Engineer: The target is a PaaI family thioesterase: MTEDEPGLSRADADALLGDVFAPWVQDLNLSVETVSAQSAILRMPFDEKLCRIGGMICGQALLTGADTAMVIAICSALGGFKPFTTVDLTVNYMRPIANEDALLTAKIMRQGRTMVFCNTEITGSENGKLSAFSTGTYALVG

The starting antibody Fv, with each chain numbered sequentially, is: VH: QVQLVQSGAEVKKPGASVKVSCKAFGYTFTRHLIHWVRQAPGQGLEWVGWIAIYLLLTRYAQKFQGRVTMTRDTSISTAYMELSRLRSDDTAVYYCARQSDDDRTVLDSWGQGTMVTVSS VL: DIQMTQSPSSVSASVGDRVTIACQASQYVYSFLNWYQQRPGKAPQLLIYKASNLASGVPSRFSGSGSGTDFTLTINSLQPEDFATYYCQQGQNSVYTFGGGTKLEIK

Co-folded model of the target and the binder:
């Protein structure tokens, strides 16, 4: 399966963002830029409430955004929502993001029978530079 | 050209139910959410809820929770809104509207409206 | 739910006038604020999306501005077809609310 194959529509991904995530996750105001069968790009609007001292988006917001983006990519690959559990989630923070939106580009690296391996690249929307990188492992339940 | 065509006007008694239809033309029906918005005579617009056509997920305004059901039939590109236990203050024009693919907050195409009158 | 307050509720104006309509959100909505025009007896139509972007086919005499909680719609050089009711709308967290509307009437 390639990144360019059809997955869920943008509208489907938006519905998932507004339905299956905790209200505080929805308060990040993540929007879907694109979604395909193996990937999703979400936008996190810049907001001072998400910033730590120094004016950069806090790591907790970026981690939550990366997790959410990988979940959307998995739902796209599955053709809908199914219960699954985060097994491992790691973020390496490399550059700050300040005064611009963050883009969270999630991709499925490997989809096994019971486990899905994903990564997410986090970039500033204006400068395009890699600011953080996340890996995640998810267990399919049921 | 995108078009949403709604069913005709309805007159109902209190306690009854009404089911309004919205047929979609000119786009891939399953790739857009459909919203329902109502407008009582002389009043403003009031959001009722949305339905995700492919996923069959729904979200309703709290006011309508328990009385509204949104469904669809993809074989005829038609969305439905059913409102039960009707009251006189449910008298309104009911619109369907399509959510934009480019911006999830935007309702970019609207049906002509269906007048529902609830009177004893 | 996020409450949207429009002001004024109505305004009388003449062709050629400049009219400004305000919309205030009870919570921060960033730039995700849309405007609709509804002519008498017709369905609403999208006018402006994301605070300041004109919908397709909308004349340049319409403009929108603002972010956060305070937004404005401006009509420069009012035309006869602009007499209508205008609604602002937001959809944060997939829950949608409209302002109460502003009716623009001919003086």
């Amino acid at each position: 399966m390639t990144e360019d194959e059809p997955g869920l529509s943008r509208a489907d991904a938006d519905a998932l963002l507004g339905d299956v995530f905790a209200p505080w996750v929805q308060d990040l105001n993540l929007s879907v830029e694109t979604v395909s069968a193996q990937s999703a790009i979400l936008r996190m609007p810049f907001d001072e409430k998400l910033c730590r001292i120094g004016g950069m988006i806090c790591g907790q917001a970026l981690l939550t955004g990366a997790d959410t983006a990988m979940v959307i990519a998995i739902c796209s690959a599955l053709g809908g929502f199914k219960p699954f559990t985060t097994v491992d989630l790691t973020v390496n923070y490399m550059r700050p993001i300040a005064n611009e939106d963050a883009l969270l580009t999630a991709k499925i690296m490997r989809q096994g029978r019971t486990m899905v391996f994903c990564n997410t690249e986090i970039t500033g929307s204006e400068n395009g530079k890699l600011s953080a990188f996340s890996t995640g492992t998810y267990a399919l339940v049921g | 050209q995108v078009q949403l065509v709604q069913s005709g006007a309805e007159v109902k008694k209190p306690g009854a139910s009404v089911k309004v239809s919205c047929k979609a033309f000119g786009y891939t029906f399953t790739r857009h959410l459909i919203h329902w918005v109502r407008q009582a005579p002389g009043q403003g617009l009031e959001w009722v809820g949305w339905i995700a056509i492919y996923l069959l997920l729904t979200r309703y305004a709290q006011k309508f929770q328990g009385r509204v059901t949104m469904t669809r039939d993809t074989s005829i590109s038609t969305a439905y809104m059913e409102l039960s236990r009707l009251r006189s203050d449910d008298t309104a024009v009911y619109y369907c509207a399509r959510q934009s693919d480019d911006d999830r907050t935007v309702l970019d195409s609207w049906g002509q409206g269906t007048m529902v009158t609830v009177s004893s | 739910d996020i409450q949207m307050t429009q002001s004024p509720s109505s305004v009388s104006a003449s062709v050629g006038d400049r009219v400004t309509i305000a919309c205030q959100a009870s919570q921060y909505v960033y730039s995700f604020l849309n405007w609709y025009q509804q002519r008498p007896g017709k369905a609403p139509q999208l006018l402006i999306y994301k605070a300041s972007n004109l919908a397709s086919g909308v004349p340049s005499r319409f403009s929108g501005s603002g972010s956060g909680t305070d937004f404005t719609l401006t009509i420069n050089s009012l035309q006869p077809e602009d007499f209508a009711t205008y609604y602002c709308q937001q959809g944060q967290n997939s829950v949608y609310t409209f302002g109460g509307g502003t009716k623009l009437e001919i003086k």

Analyst: Every structure and outcome here is a computed prediction, with no binding measurements behind it.

Engineer: The first round is heavy Y54K, in CDR-H2. What happens?

Analyst: Predicted affinity rises, and this variant becomes the incumbent. The tyrosine rests against target L8 and D12, whereas the lysine hydrogen-bonds to the backbone of target G7. Heavy D101 also gains a hydrogen bond to the target A11 backbone, while heavy R104 loses its packing against target D14. A flexible, positively charged donor may suit this loop and its acidic surroundings better than a ring does.

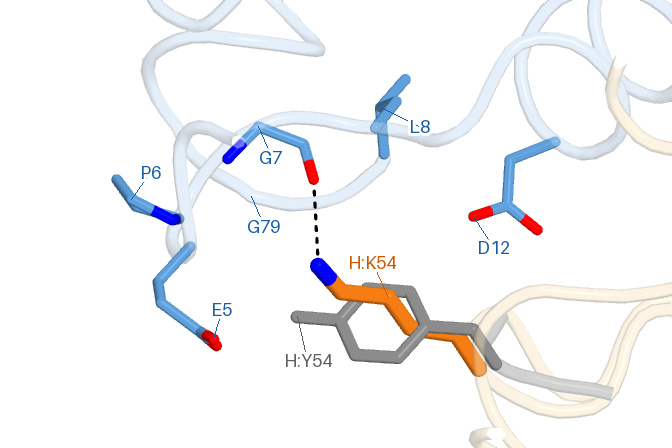
Heavy Y54K near target G7, L8 and D12, with the old side chain gray, the new one orange and target residues blue. Only one of the repeated predictions is pictured each time, with dashes for its possible hydrogen bonds; the text goes by what most predictions agree on, which may be fewer bonds.

Engineer: What about heavy Q99E, in CDR-H3?

Analyst: The swap is predicted to be neutral, so the incumbent stays. The glutamine only grazes target A11, while the glutamate forms a salt bridge with target R10. The heavy S100 backbone also bonds to that arginine, and heavy K54 and L57 settle against target D12 and L16, respectively. Heavy D101 loses its bond to target A11. The contacts look richer overall and do not explain the lack of benefit.

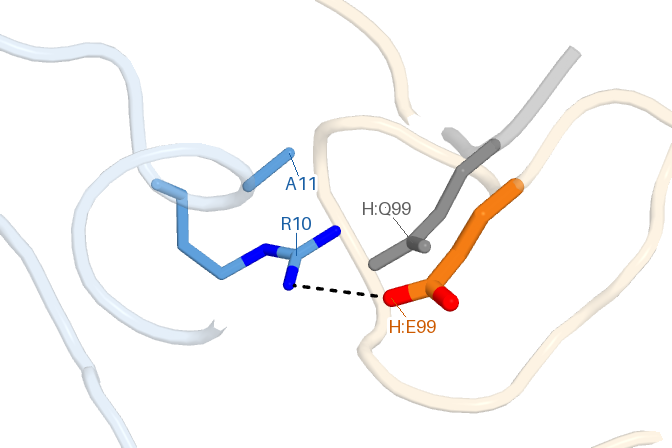
Heavy Q99E beside target R10 and A11.

Engineer: How does heavy T105G, in the same loop, fare?

Analyst: Predicted affinity is higher, and the swap joins heavy Y54K in the incumbent. Neither threonine nor glycine keeps a steady contact with the target here, so the effect is probably indirect. Next door, heavy R104 regains its packing against target D14 and hydrogen-bonds to the backbone of target L30. Light S94 gains a bond to the target G18 backbone. Glycine allows backbone angles that a branched threonine resists, which may let the loop seat its neighbors better.

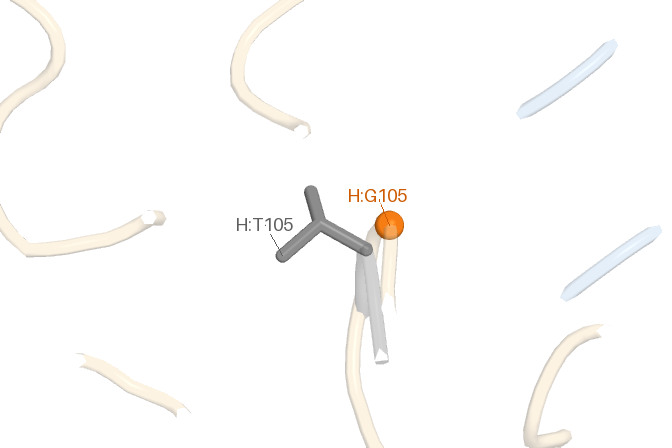
Heavy T105G, with no target residue near enough to be drawn.

Engineer: And heavy Q99E on this new incumbent?

Analyst: Now it is predicted to be beneficial, and it is carried forward. Again a glancing contact with target A11 gives way to a salt bridge with target R10. This time the backbones of heavy S100, D101 and D103 all gain hydrogen bonds to that arginine. Some packing is lost, between heavy W50, L55 and L57 and target D19, G80 and V20, respectively.

Only heavy T105G separates this round from the earlier attempt, so the glycine plausibly helps the loop close around target R10. A swap's value can depend on the rest of its loop.

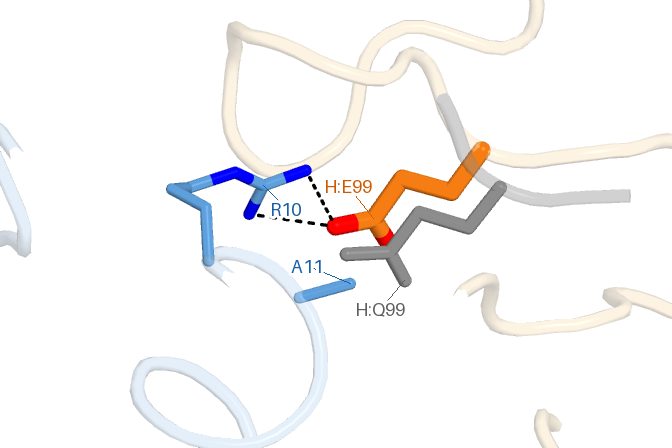
Heavy Q99E on the heavy G105 background, beside target R10 and A11.

Engineer: What does heavy R31E do in CDR-H1?

Analyst: Predicted affinity falls sharply, so the arginine stays. It lies against target S9 and hydrogen-bonds to the backbone of target L8. Glutamate does neither, keeping only the bond from its own backbone to target S9. Heavy D103 also loses its bond to target R10. Glutamate cannot donate to a backbone carbonyl, and its charge may be unwelcome near target E5.

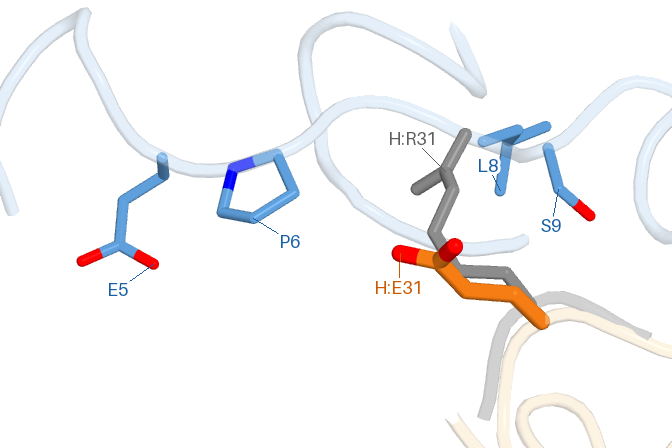
Heavy R31E with target E5, P6, L8 and S9.

Engineer: And heavy R31G?

Analyst: That is predicted to be strongly deleterious and is dropped. Glycine merely brushes target S9 and A11, with none of the arginine's hydrogen bonds. Since it adds no negative charge, the result suggests that losing the arginine is costly even without repulsion.

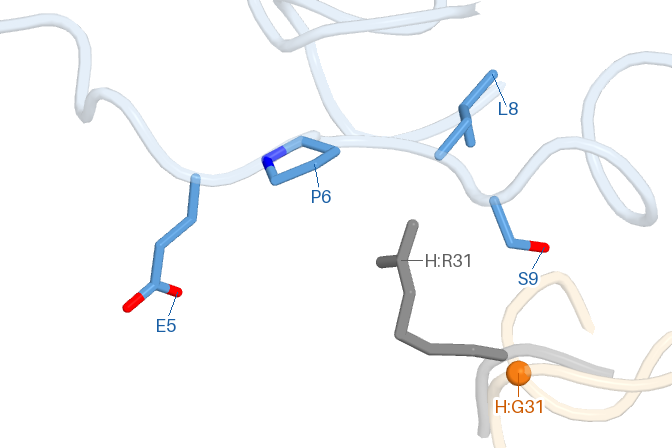
Heavy R31G with target E5, P6, L8 and S9.

Engineer: Also in CDR-H1, what comes of heavy L33F?

Analyst: Predicted affinity is far lower, and the incumbent holds. The leucine fits against A11 and A15 on the target helix. The phenylalanine variant cannot be placed reliably, so its contacts are unknown. Small alanines let a helix approach closely, and a rigid ring may be too large for the space.

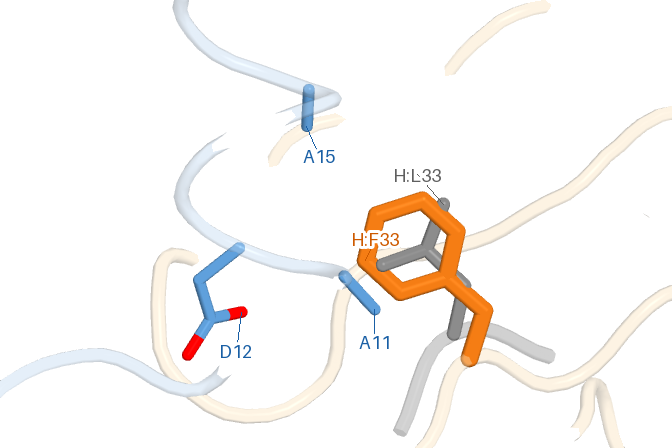
Heavy L33F near target A11, D12 and A15.

Engineer: Back in CDR-H3, how about heavy R104I?

Analyst: Predicted affinity falls steeply, and the swap is set aside. The arginine packs against target D14 and S31, forms a salt bridge with that aspartate and bonds to the target L30 backbone. No dependable arrangement emerges with isoleucine, but a short, nonpolar side chain could supply neither the charge nor the hydrogen bond.

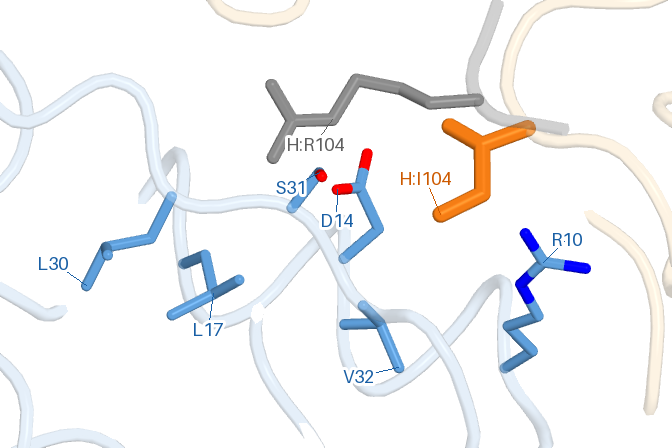
Heavy R104I among target R10, D14, L30 and S31.

Engineer: What about heavy R104Y?

Analyst: This too is predicted to be highly deleterious, so heavy R104 remains. The modelled placement is too uncertain to read contacts from. Tyrosine offers bulk and a hydroxyl donor, which suggests that these alone cannot replace arginine's flexible reach and positive charge beside target D14.

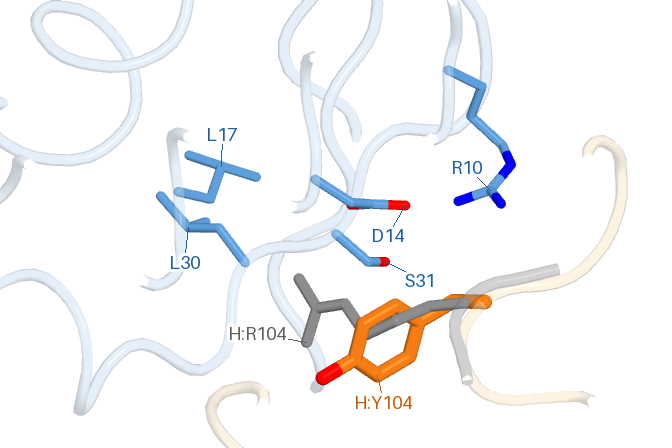
Heavy R104Y among target R10, D14, L30 and S31.

Engineer: How does light Y30S, in CDR-L1, turn out?

Analyst: Predicted affinity is about the same, and the incumbent is retained. The tyrosine hydrogen-bonds to target N29 and D47 and leans on target N29 and P45, while serine makes no lasting contact. Elsewhere, heavy L55 gains packing against target L8, and heavy R59 loses its salt bridge to target D19. The contacts do not explain this tolerance; the tyrosine may contribute less than its interactions suggest.

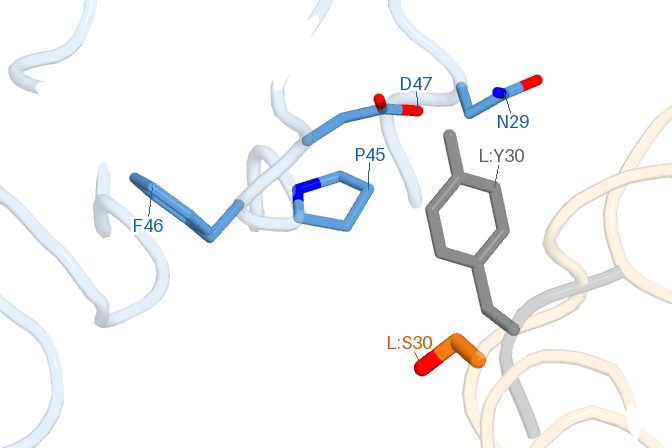
Light Y30S near target N29, P45, F46 and D47.

Engineer: What is the effect of heavy R31H?

Analyst: Predicted affinity is much lower, so it is not adopted. Histidine keeps the bond from its backbone to target S9 but loses the packing there and the bond to target L8. The salt bridge from heavy R59 to target D19 also goes. Histidine can donate a hydrogen bond, but it is shorter and mostly uncharged. Together with glutamate and glycine, it points to a need for arginine's length, charge or both.

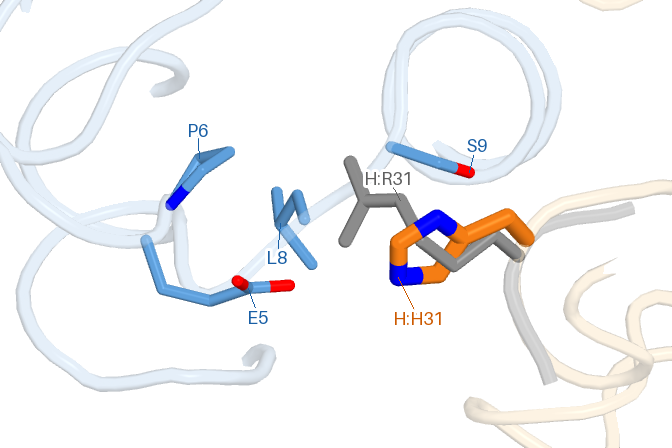
Heavy R31H with target E5, P6, L8 and S9.

Engineer: And light Q92R, in CDR-L3?

Analyst: It is predicted to be neutral, leaving the incumbent in place. Both side chains hydrogen-bond to target N29, and arginine adds packing against it, while heavy R59 loses its salt bridge to target D19. The gain and loss may cancel, or either long polar side chain may serve equally well.

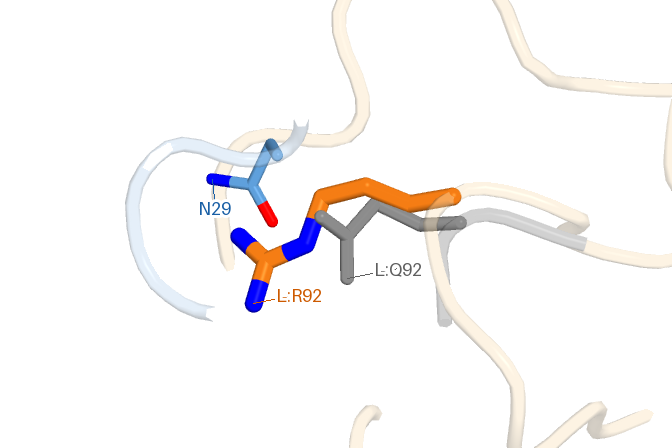
Light Q92R beside target N29.

Engineer: What happens with heavy S100P, in CDR-H3?

Analyst: Predicted affinity falls, and the serine is kept. Proline preserves the backbone bond to target R10, and heavy D101 gains packing against target S9 and R10, plus a bond to the latter's backbone. However, heavy D103 loses its bond to target R10, and heavy R104 its bond to target L30. Proline's constrained backbone may shift the loop into a less favorable shape.

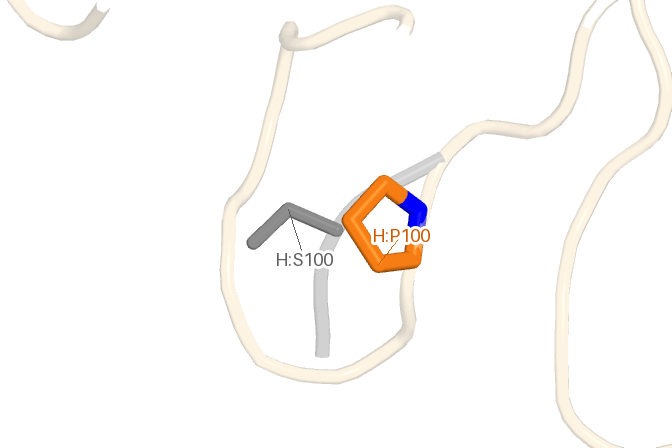
Heavy S100P, with no target residue close enough to appear.

Engineer: How does heavy H32W, in CDR-H1, do?

Analyst: Predicted affinity falls a long way, so the histidine stays. It only skims target A11, and tryptophan has no consistent target contact. That small difference does not account for the outcome. Possibly the larger ring disturbs the loop carrying heavy R31 and L33.

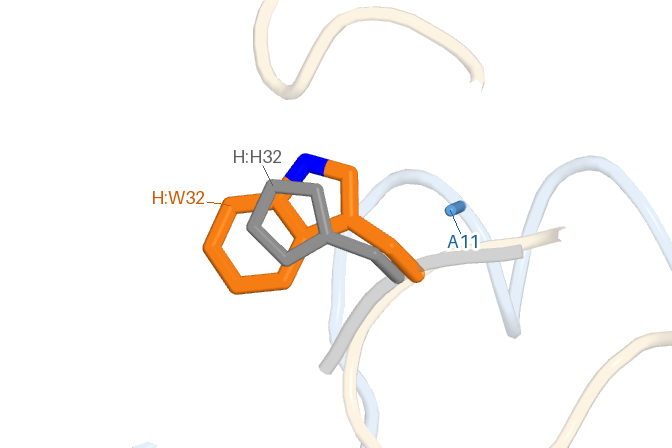
Heavy H32W near target A11.

Engineer: And heavy E99L, in CDR-H3?

Analyst: The swap is predicted to be deleterious and is not kept. Leucine gives up the salt bridge to target R10 for a faint touch on target A11, and heavy D103 loses its bond to that arginine. Heavy L57 gains packing against target V20, and heavy D101 bonds to the backbones of target R10 and A11, apparently without compensating. With heavy G105 present, glutamate outranks both glutamine and leucine, suggesting that its charge matters.

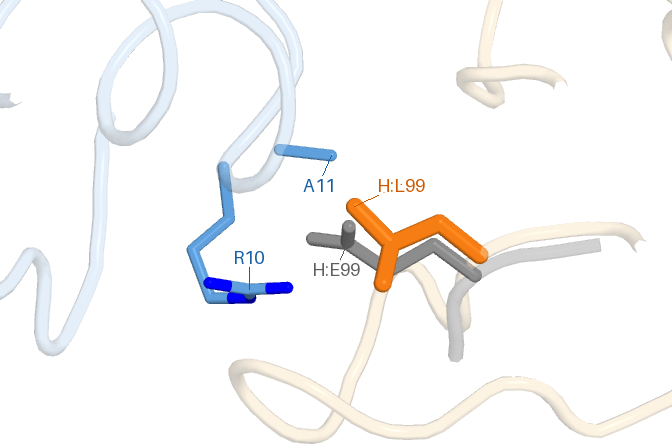
Heavy E99L beside target R10 and A11.

Engineer: Which design is best overall?

Analyst: The incumbent with heavy Y54K/Q99E/T105G. Its predicted affinity is far higher than the starting design's, though confidence in the modelled interface is moderate. Its sequence is: VH: QVQLVQSGAEVKKPGASVKVSCKAFGYTFTRHLIHWVRQAPGQGLEWVGWIAIKLLLTRYAQKFQGRVTMTRDTSISTAYMELSRLRSDDTAVYYCARESDDDRGVLDSWGQGTMVTVSS VL: DIQMTQSPSSVSASVGDRVTIACQASQYVYSFLNWYQQRPGKAPQLLIYKASNLASGVPSRFSGSGSGTDFTLTINSLQPEDFATYYCQQGQNSVYTFGGGTKLEIK

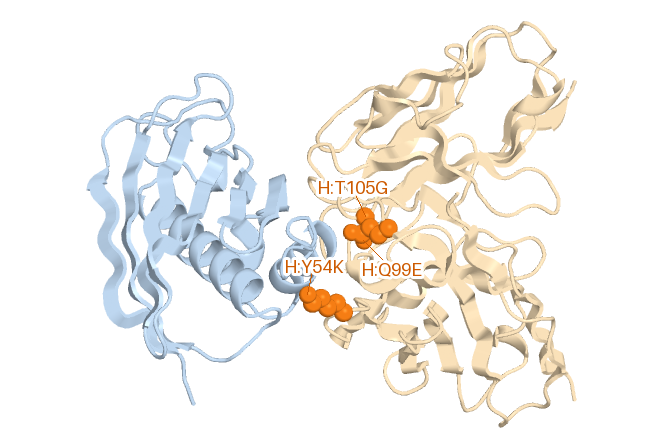
The whole complex, with the target pale blue, the binder pale orange and heavy Y54K/Q99E/T105G as orange spheres.

Engineer: So what does this target want from a binder?

Analyst: The predictions favor charged heavy-chain residues around the target's first helix and the loop before it. Arginine at heavy 31 and lysine at heavy 54 reach that loop's backbone. Arginine at heavy 104 pairs with target D14, and glutamate at heavy 99 with target R10, the latter paying off with glycine at heavy 105. Leucine at heavy 33 suits the helix's alanines. Heavy W50, L55 and R59 and light S94 also make contacts but are untested, while light 30 and 92 tolerate the swaps tried.

The predictions argue against replacing the arginines at heavy 31 and 104, removing the charge at heavy 99, putting bulkier aromatics at heavy 32 or 33, and stiffening CDR-H3 with proline at heavy 100.